The target was the bacterial molecular chaperone DnaK: MEIEQFRARLLAEQKETVAAIQQAQQSAAPVELDQSSVGRVSRIDAIQQQALAQGFLERLSVRKRKIEAAMARIDAGTYGLCCACHDDIEPERLNADPAVVFCRECATGR

The starting design was an 80-residue minibinder: SELEKLIAETRRQMLRTFREISESEQELERLEAEGSPEAREAIARLEAKIAENERKLTRLMKRYYKLVAENRRLQAEQAQ

The binder's two helices lay across a mostly helical site. There DnaK offered a hydrophobic patch of Leu52, Phe56 and Leu60, a stretch running from Glu13 to Ser27, and charged residues including Arg59, Arg93 and Arg104. Every structure and effect on binding that follows was computed, not measured.

## Glu47 to Asp

We begin in the binder's second helix, with Glu47 to Asp. The predicted hold on the target was looser. Glutamate had rested against target Arg93 and formed salt bridges with it and Arg104. The variant could not be placed reliably, so we can only infer that keeping the charge on a shorter side chain was insufficient.

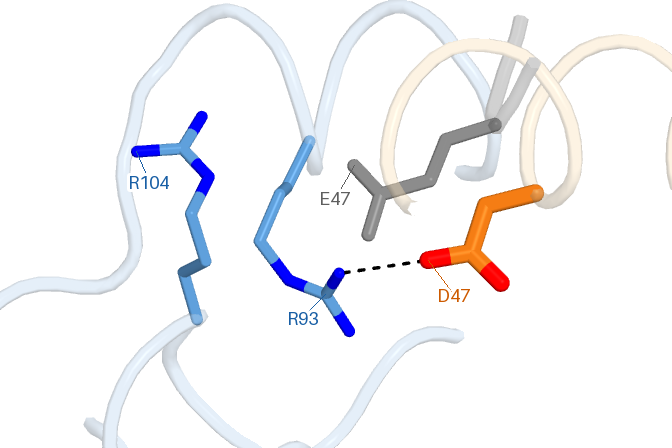
Glu47 to Asp beside target Arg93 and Arg104, with the old side chain gray, the new one orange and target residues blue. Here and below, any dashes link polar atoms that lie close in one sampled model; only those that persist from model to model count as bonds in the text.

## Tyr65 to Ala

For Tyr65 to Ala, farther along that helix, predicted affinity was compromised. The tyrosine had covered target Gln23 and Ala24. No dependable binding arrangement emerged with alanine, whose methyl group probably supplied too little surface to replace a ring.

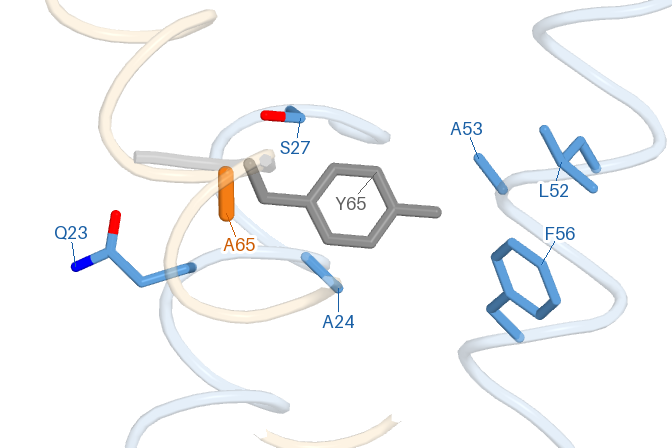
Tyr65 to Ala, overlaid on the earlier pose, near target Gln23, Ala24 and Ser27.

## Ala51 to Gly

With Ala51 changed to Gly in the second helix, modelled binding was weaker than for the current lead, still the starting design. Alanine had touched target Asp97. Glycine removes that methyl group and tends to destabilize helices; either might explain why the binder's placement became uncertain.

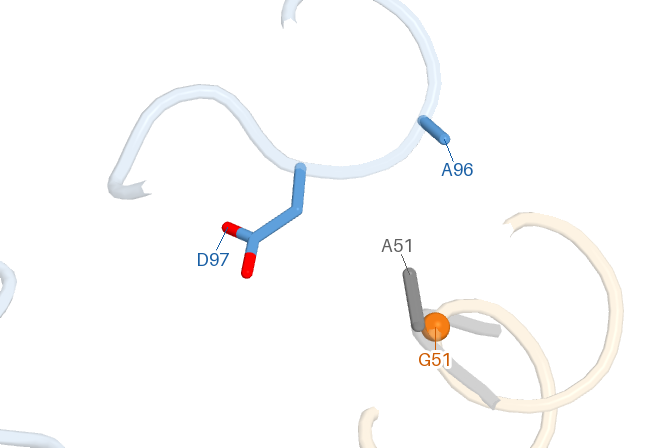
Ala51 to Gly, overlaid on the earlier pose, near target Ala96 and Asp97.

## Tyr65 to Glu

Next came Tyr65 to Glu, and the expected grip was looser. Like alanine, glutamate left the complex poorly defined. Together, these variants suggested that target Gln23 and Ala24 suited a broad ring better than a small or charged side chain.

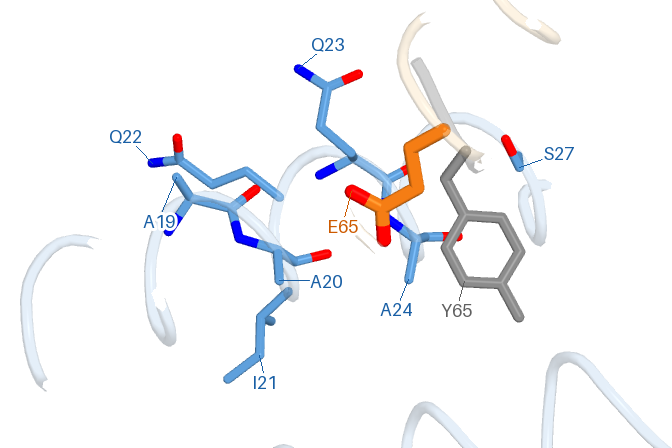
Tyr65 to Glu, overlaid on the earlier pose, near target Ala20, Gln23 and Ala24.

## Val68 to Ala

Computed affinity was essentially unaltered by Val68 to Ala. Neither side chain at this second-helix position consistently reached DnaK. Binder Lys66 lost its contact with target Gln23, at little apparent cost, and valine stayed.

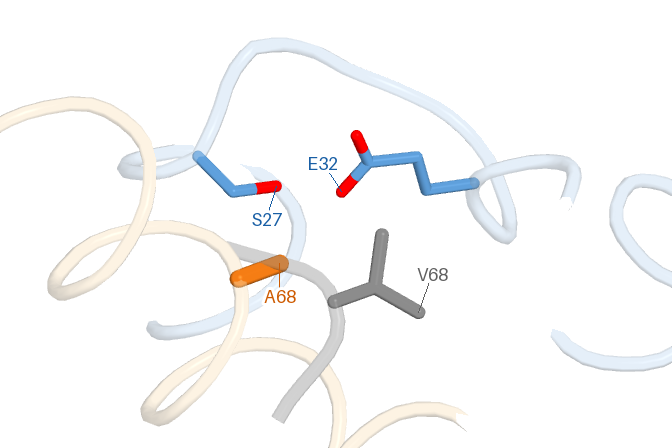
Val68 to Ala, with target Ser27 and Glu32.

## Thr58 to Val

With Thr58 to Val, midway along the second helix, predicted binding roughly matched the current lead. Threonine had touched target Glu16 and Leu60; the similarly sized valine touched Glu16 and Thr17, while other contacts came and went. The hydroxyl seemed dispensable, but the change was not kept.

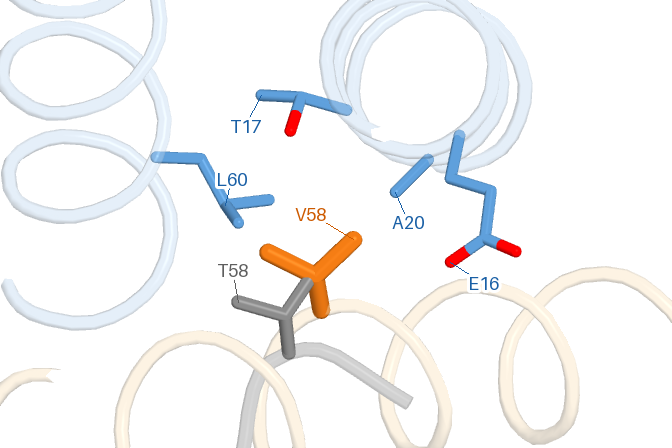
Thr58 to Val among target Glu16, Thr17, Ala20 and Leu60.

## Thr58 to Glu

Changing Thr58 to Glu loosened the predicted hold, and no trustworthy pose was found. Since threonine and valine were both accommodated, a plausible cause was the longer, negative side chain beside target Glu16.

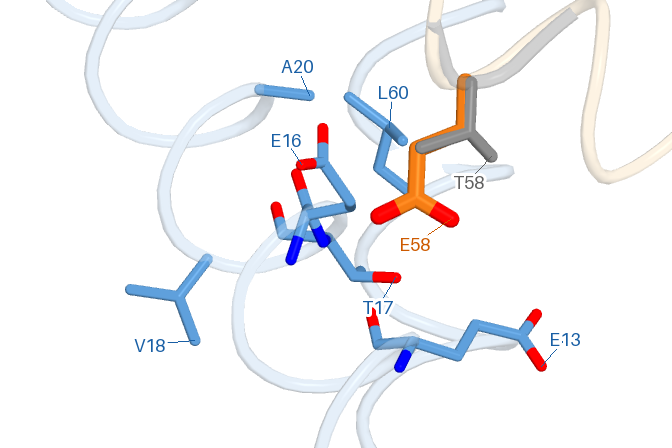
Thr58 to Glu, overlaid on the earlier pose, near target Glu13, Glu16 and Leu60.

## Arg11 to Trp

For Arg11 to Trp, in the first helix, predicted affinity was greatly improved. Arginine had only grazed target Gln49. Tryptophan lay against Gln49, Leu52, Ala53 and Phe56, while binder Leu15 shifted from target Leu52 to Phe56. The large indole ring probably buried hydrophobic surface that arginine had left exposed. This variant became the current lead.

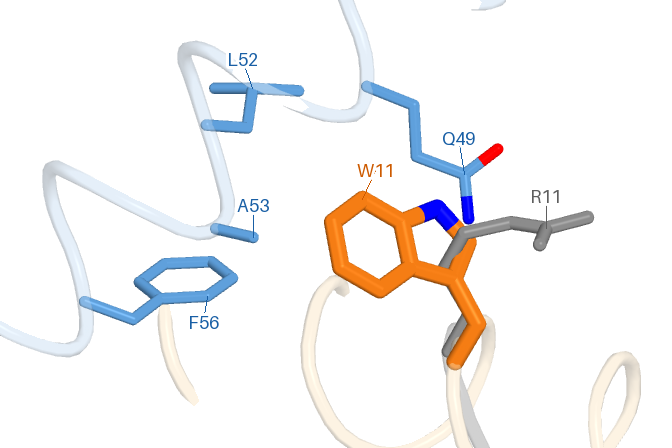
Arg11 to Trp beside target Gln49, Leu52, Ala53 and Phe56.

## Trp11 to Leu

With Trp11 changed to Leu, modelled binding was far weaker than for the current lead. Leucine lost the ring's contacts and merely brushed target Val41, and new contacts elsewhere did not compensate. Hydrophobicity alone was apparently insufficient without a large, flat surface, so tryptophan stayed.

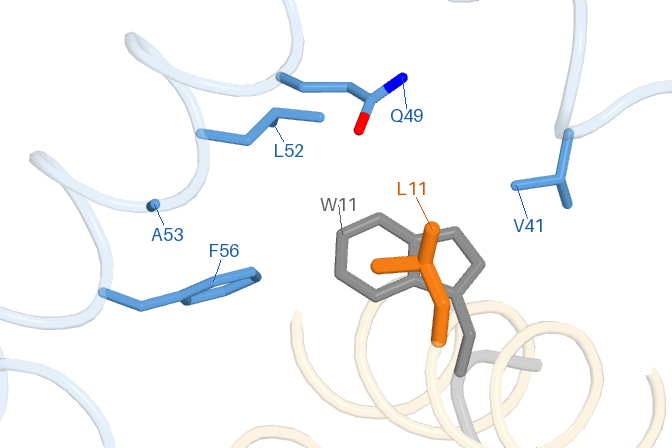
Trp11 to Leu, with target Val41, Gln49, Leu52, Ala53 and Phe56.

## Lys5 to Arg

Lys5 to Arg, early in the first helix, left the computed hold neither tighter nor looser. The charge was conserved, and neither residue engaged DnaK steadily. Lysine was retained.

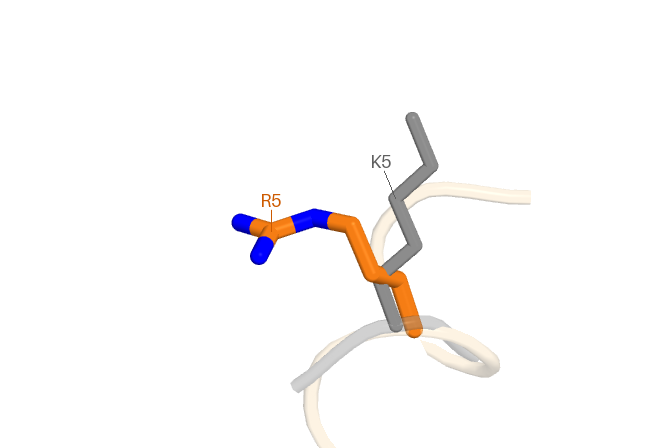
Lys5 to Arg, with no target residue close enough to draw.

## Arg40 to Phe

Expected affinity was about the same after Arg40 to Phe, early in the second helix. A salt bridge to target Glu92 gave way to ring packing against target Arg104. The binder gained contacts at its amino terminus and lost others along its second helix. These trades may have cancelled, and arginine stayed.

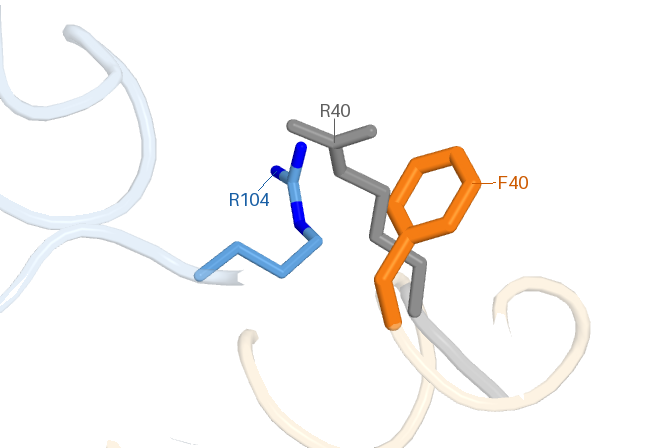
Arg40 to Phe near target Arg104, with the old binder overlaid on the new pose.

## Lys66 to His

With Lys66 to His in the second helix, predicted binding stayed level with the current lead. Lysine had leaned on target Gln23, which histidine scarcely reached, suggesting that this contact mattered little. The change was set aside.

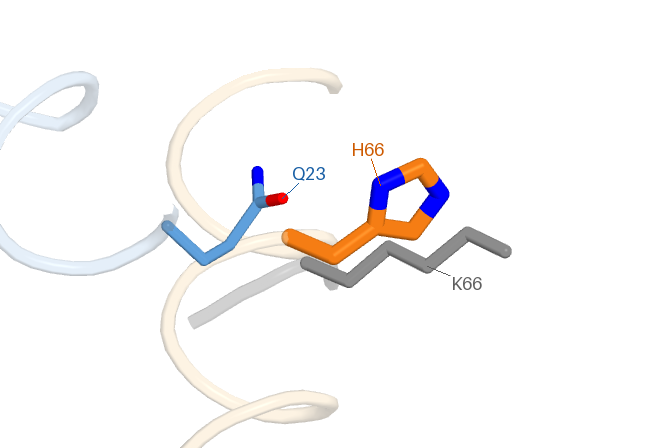
Lys66 to His beside target Gln23.

## Ala48 to Lys

Ala48 to Lys, also in the second helix, neither tightened nor loosened the modelled grip. Alanine had sat against target Ala96, whereas lysine only skimmed it, perhaps turning its flexible chain toward solvent. Alanine remained.

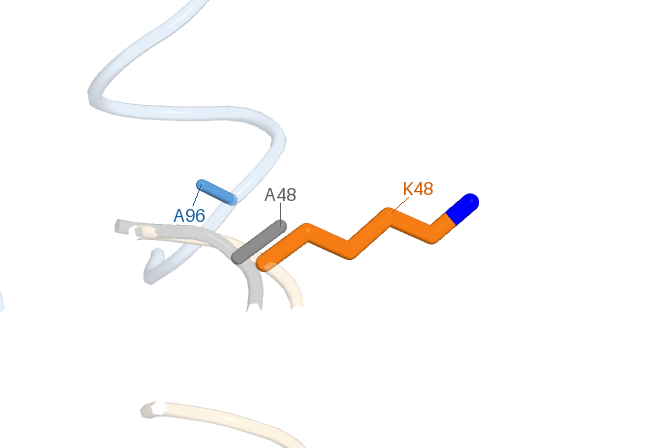
Ala48 to Lys beside target Ala96.

## Glu54 to Trp

For Glu54 to Trp, in the middle of the second helix, predicted affinity was severely compromised. Glutamate had formed a salt bridge with target Arg59. Tryptophan still touched that arginine but could not balance its charge, the likely reason for the loss. Glutamate was kept.

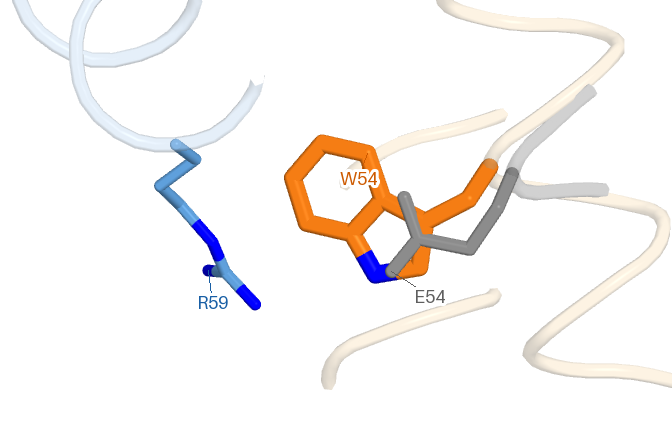
Glu54 to Trp beside target Arg59.

## Arg72 to Tyr

With Arg72 to Tyr, late in the second helix, computed binding was comparable to the current lead. Arginine had hydrogen-bonded to the backbone of target Ser27, while tyrosine found no lasting partner. That peripheral bond apparently contributed little, and the lead stood.

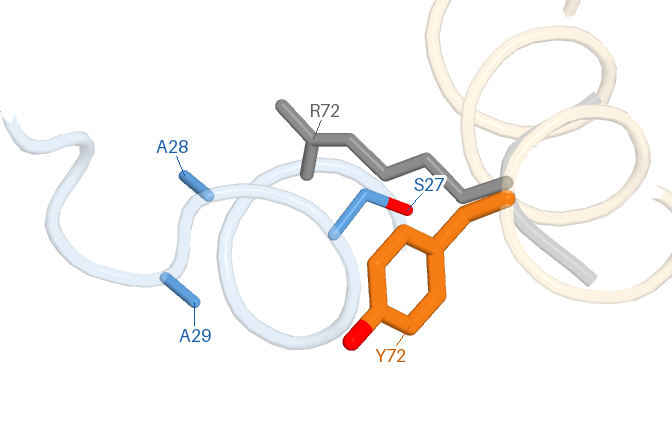
Arg72 to Tyr near target Ser27, Ala28 and Ala29.

## Met61 to Val

Changing Met61 to Val, in the second helix, tightened the predicted hold. Methionine had reached target Phe56, Leu57 and Leu60; valine touched only Leu60, which also exchanged binder Thr58 for binder Leu57 as a partner. The contacts do not readily explain the gain, though a compact, less flexible side chain may have fitted more easily. Val61 joined Trp11 in the current lead.

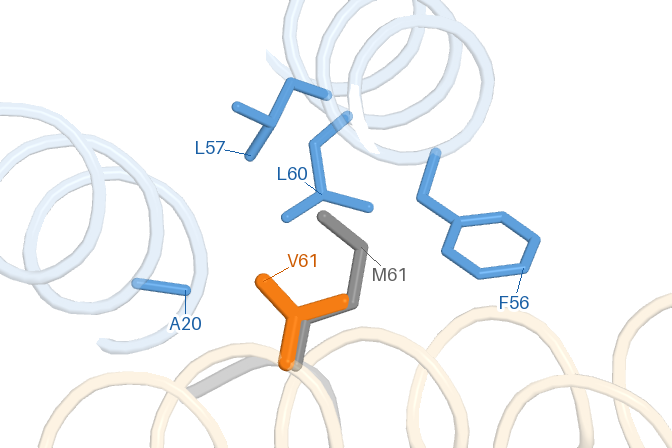
Met61 to Val among target Ala20, Phe56, Leu57 and Leu60.

## Phe18 to Tyr

Modelled affinity was essentially unaltered by Phe18 to Tyr, in the first helix. Both rings lay against target Phe56 and Arg59, so the added hydroxyl seemed to offer nothing. Phenylalanine stayed.

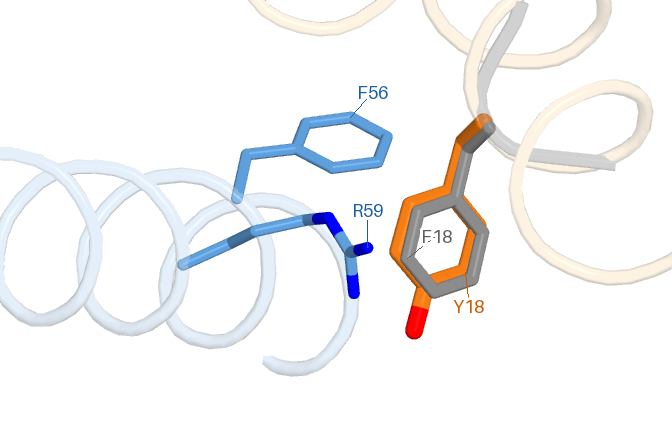
Phe18 to Tyr beside target Phe56 and Arg59.

## Glu47 to Leu

With Glu47 changed to Leu, predicted binding was stronger than for the current lead, and the change was kept. Leucine gave up the salt bridges to target Arg93 and Arg104 and nestled against Arg93. Binder Glu32 now paired with that arginine, and backbone hydrogen bonds linked binder Glu32 and Ser36 to target Thr108 and Arg104, respectively. Binder Lys62 lost its salt bridge to target Glu16.

Recall that aspartate had kept the charge and fared worse. Perhaps this position needed nonpolar surface more than charge, provided another acid could serve Arg93.

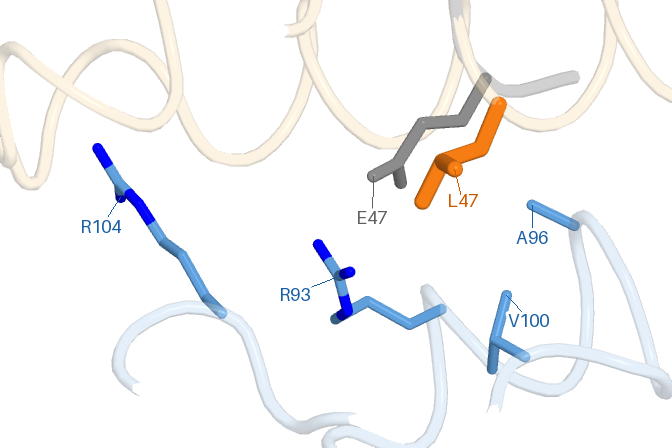
Glu47 to Leu among target Arg93, Ala96, Val100 and Arg104.

## The resulting design

The best design combined Arg11 to Trp, Met61 to Val and Glu47 to Leu. Its interface was modelled with confidence, and its predicted binding was far better than at the start.

Its sequence was: SELEKLIAETWRQMLRTFREISESEQELERLEAEGSPEAREAIARLLAKIAENERKLTRLVKRYYKLVAENRRLQAEQAQ

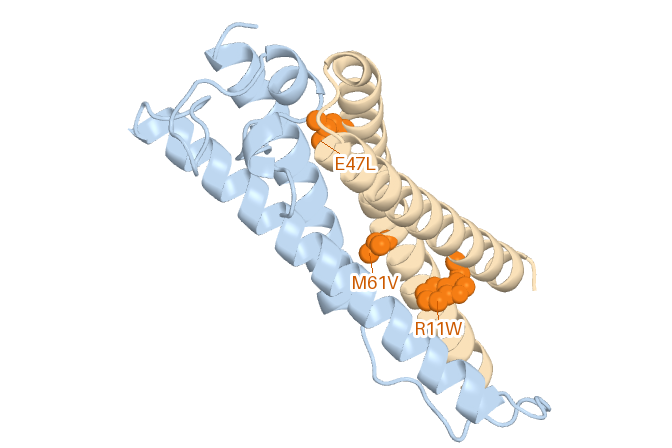
The final complex, with the target pale blue, the binder pale orange and the changed side chains as orange spheres.

So what did this target want from a binder? Above all, the predictions favored a large aromatic ring at binder position 11, over target Leu52, Ala53 and Phe56, and an acid at position 54, opposite target Arg59. They also favored leucine at 47 against target Arg93, compact valine at 61 against target Leu60, and tyrosine at 65 over target Gln23 and Ala24. Alanine suited position 51, threonine or valine suited 58, and phenylalanine or tyrosine suited 18. The changes tried at 5, 40, 48, 66, 68 and 72 made little difference.

The predictions argued against replacing the rings at 11 and 65 with smaller side chains, trading the salt bridge at 54 for bulk, or introducing aspartate at 47, glycine at 51 or glutamate at 58.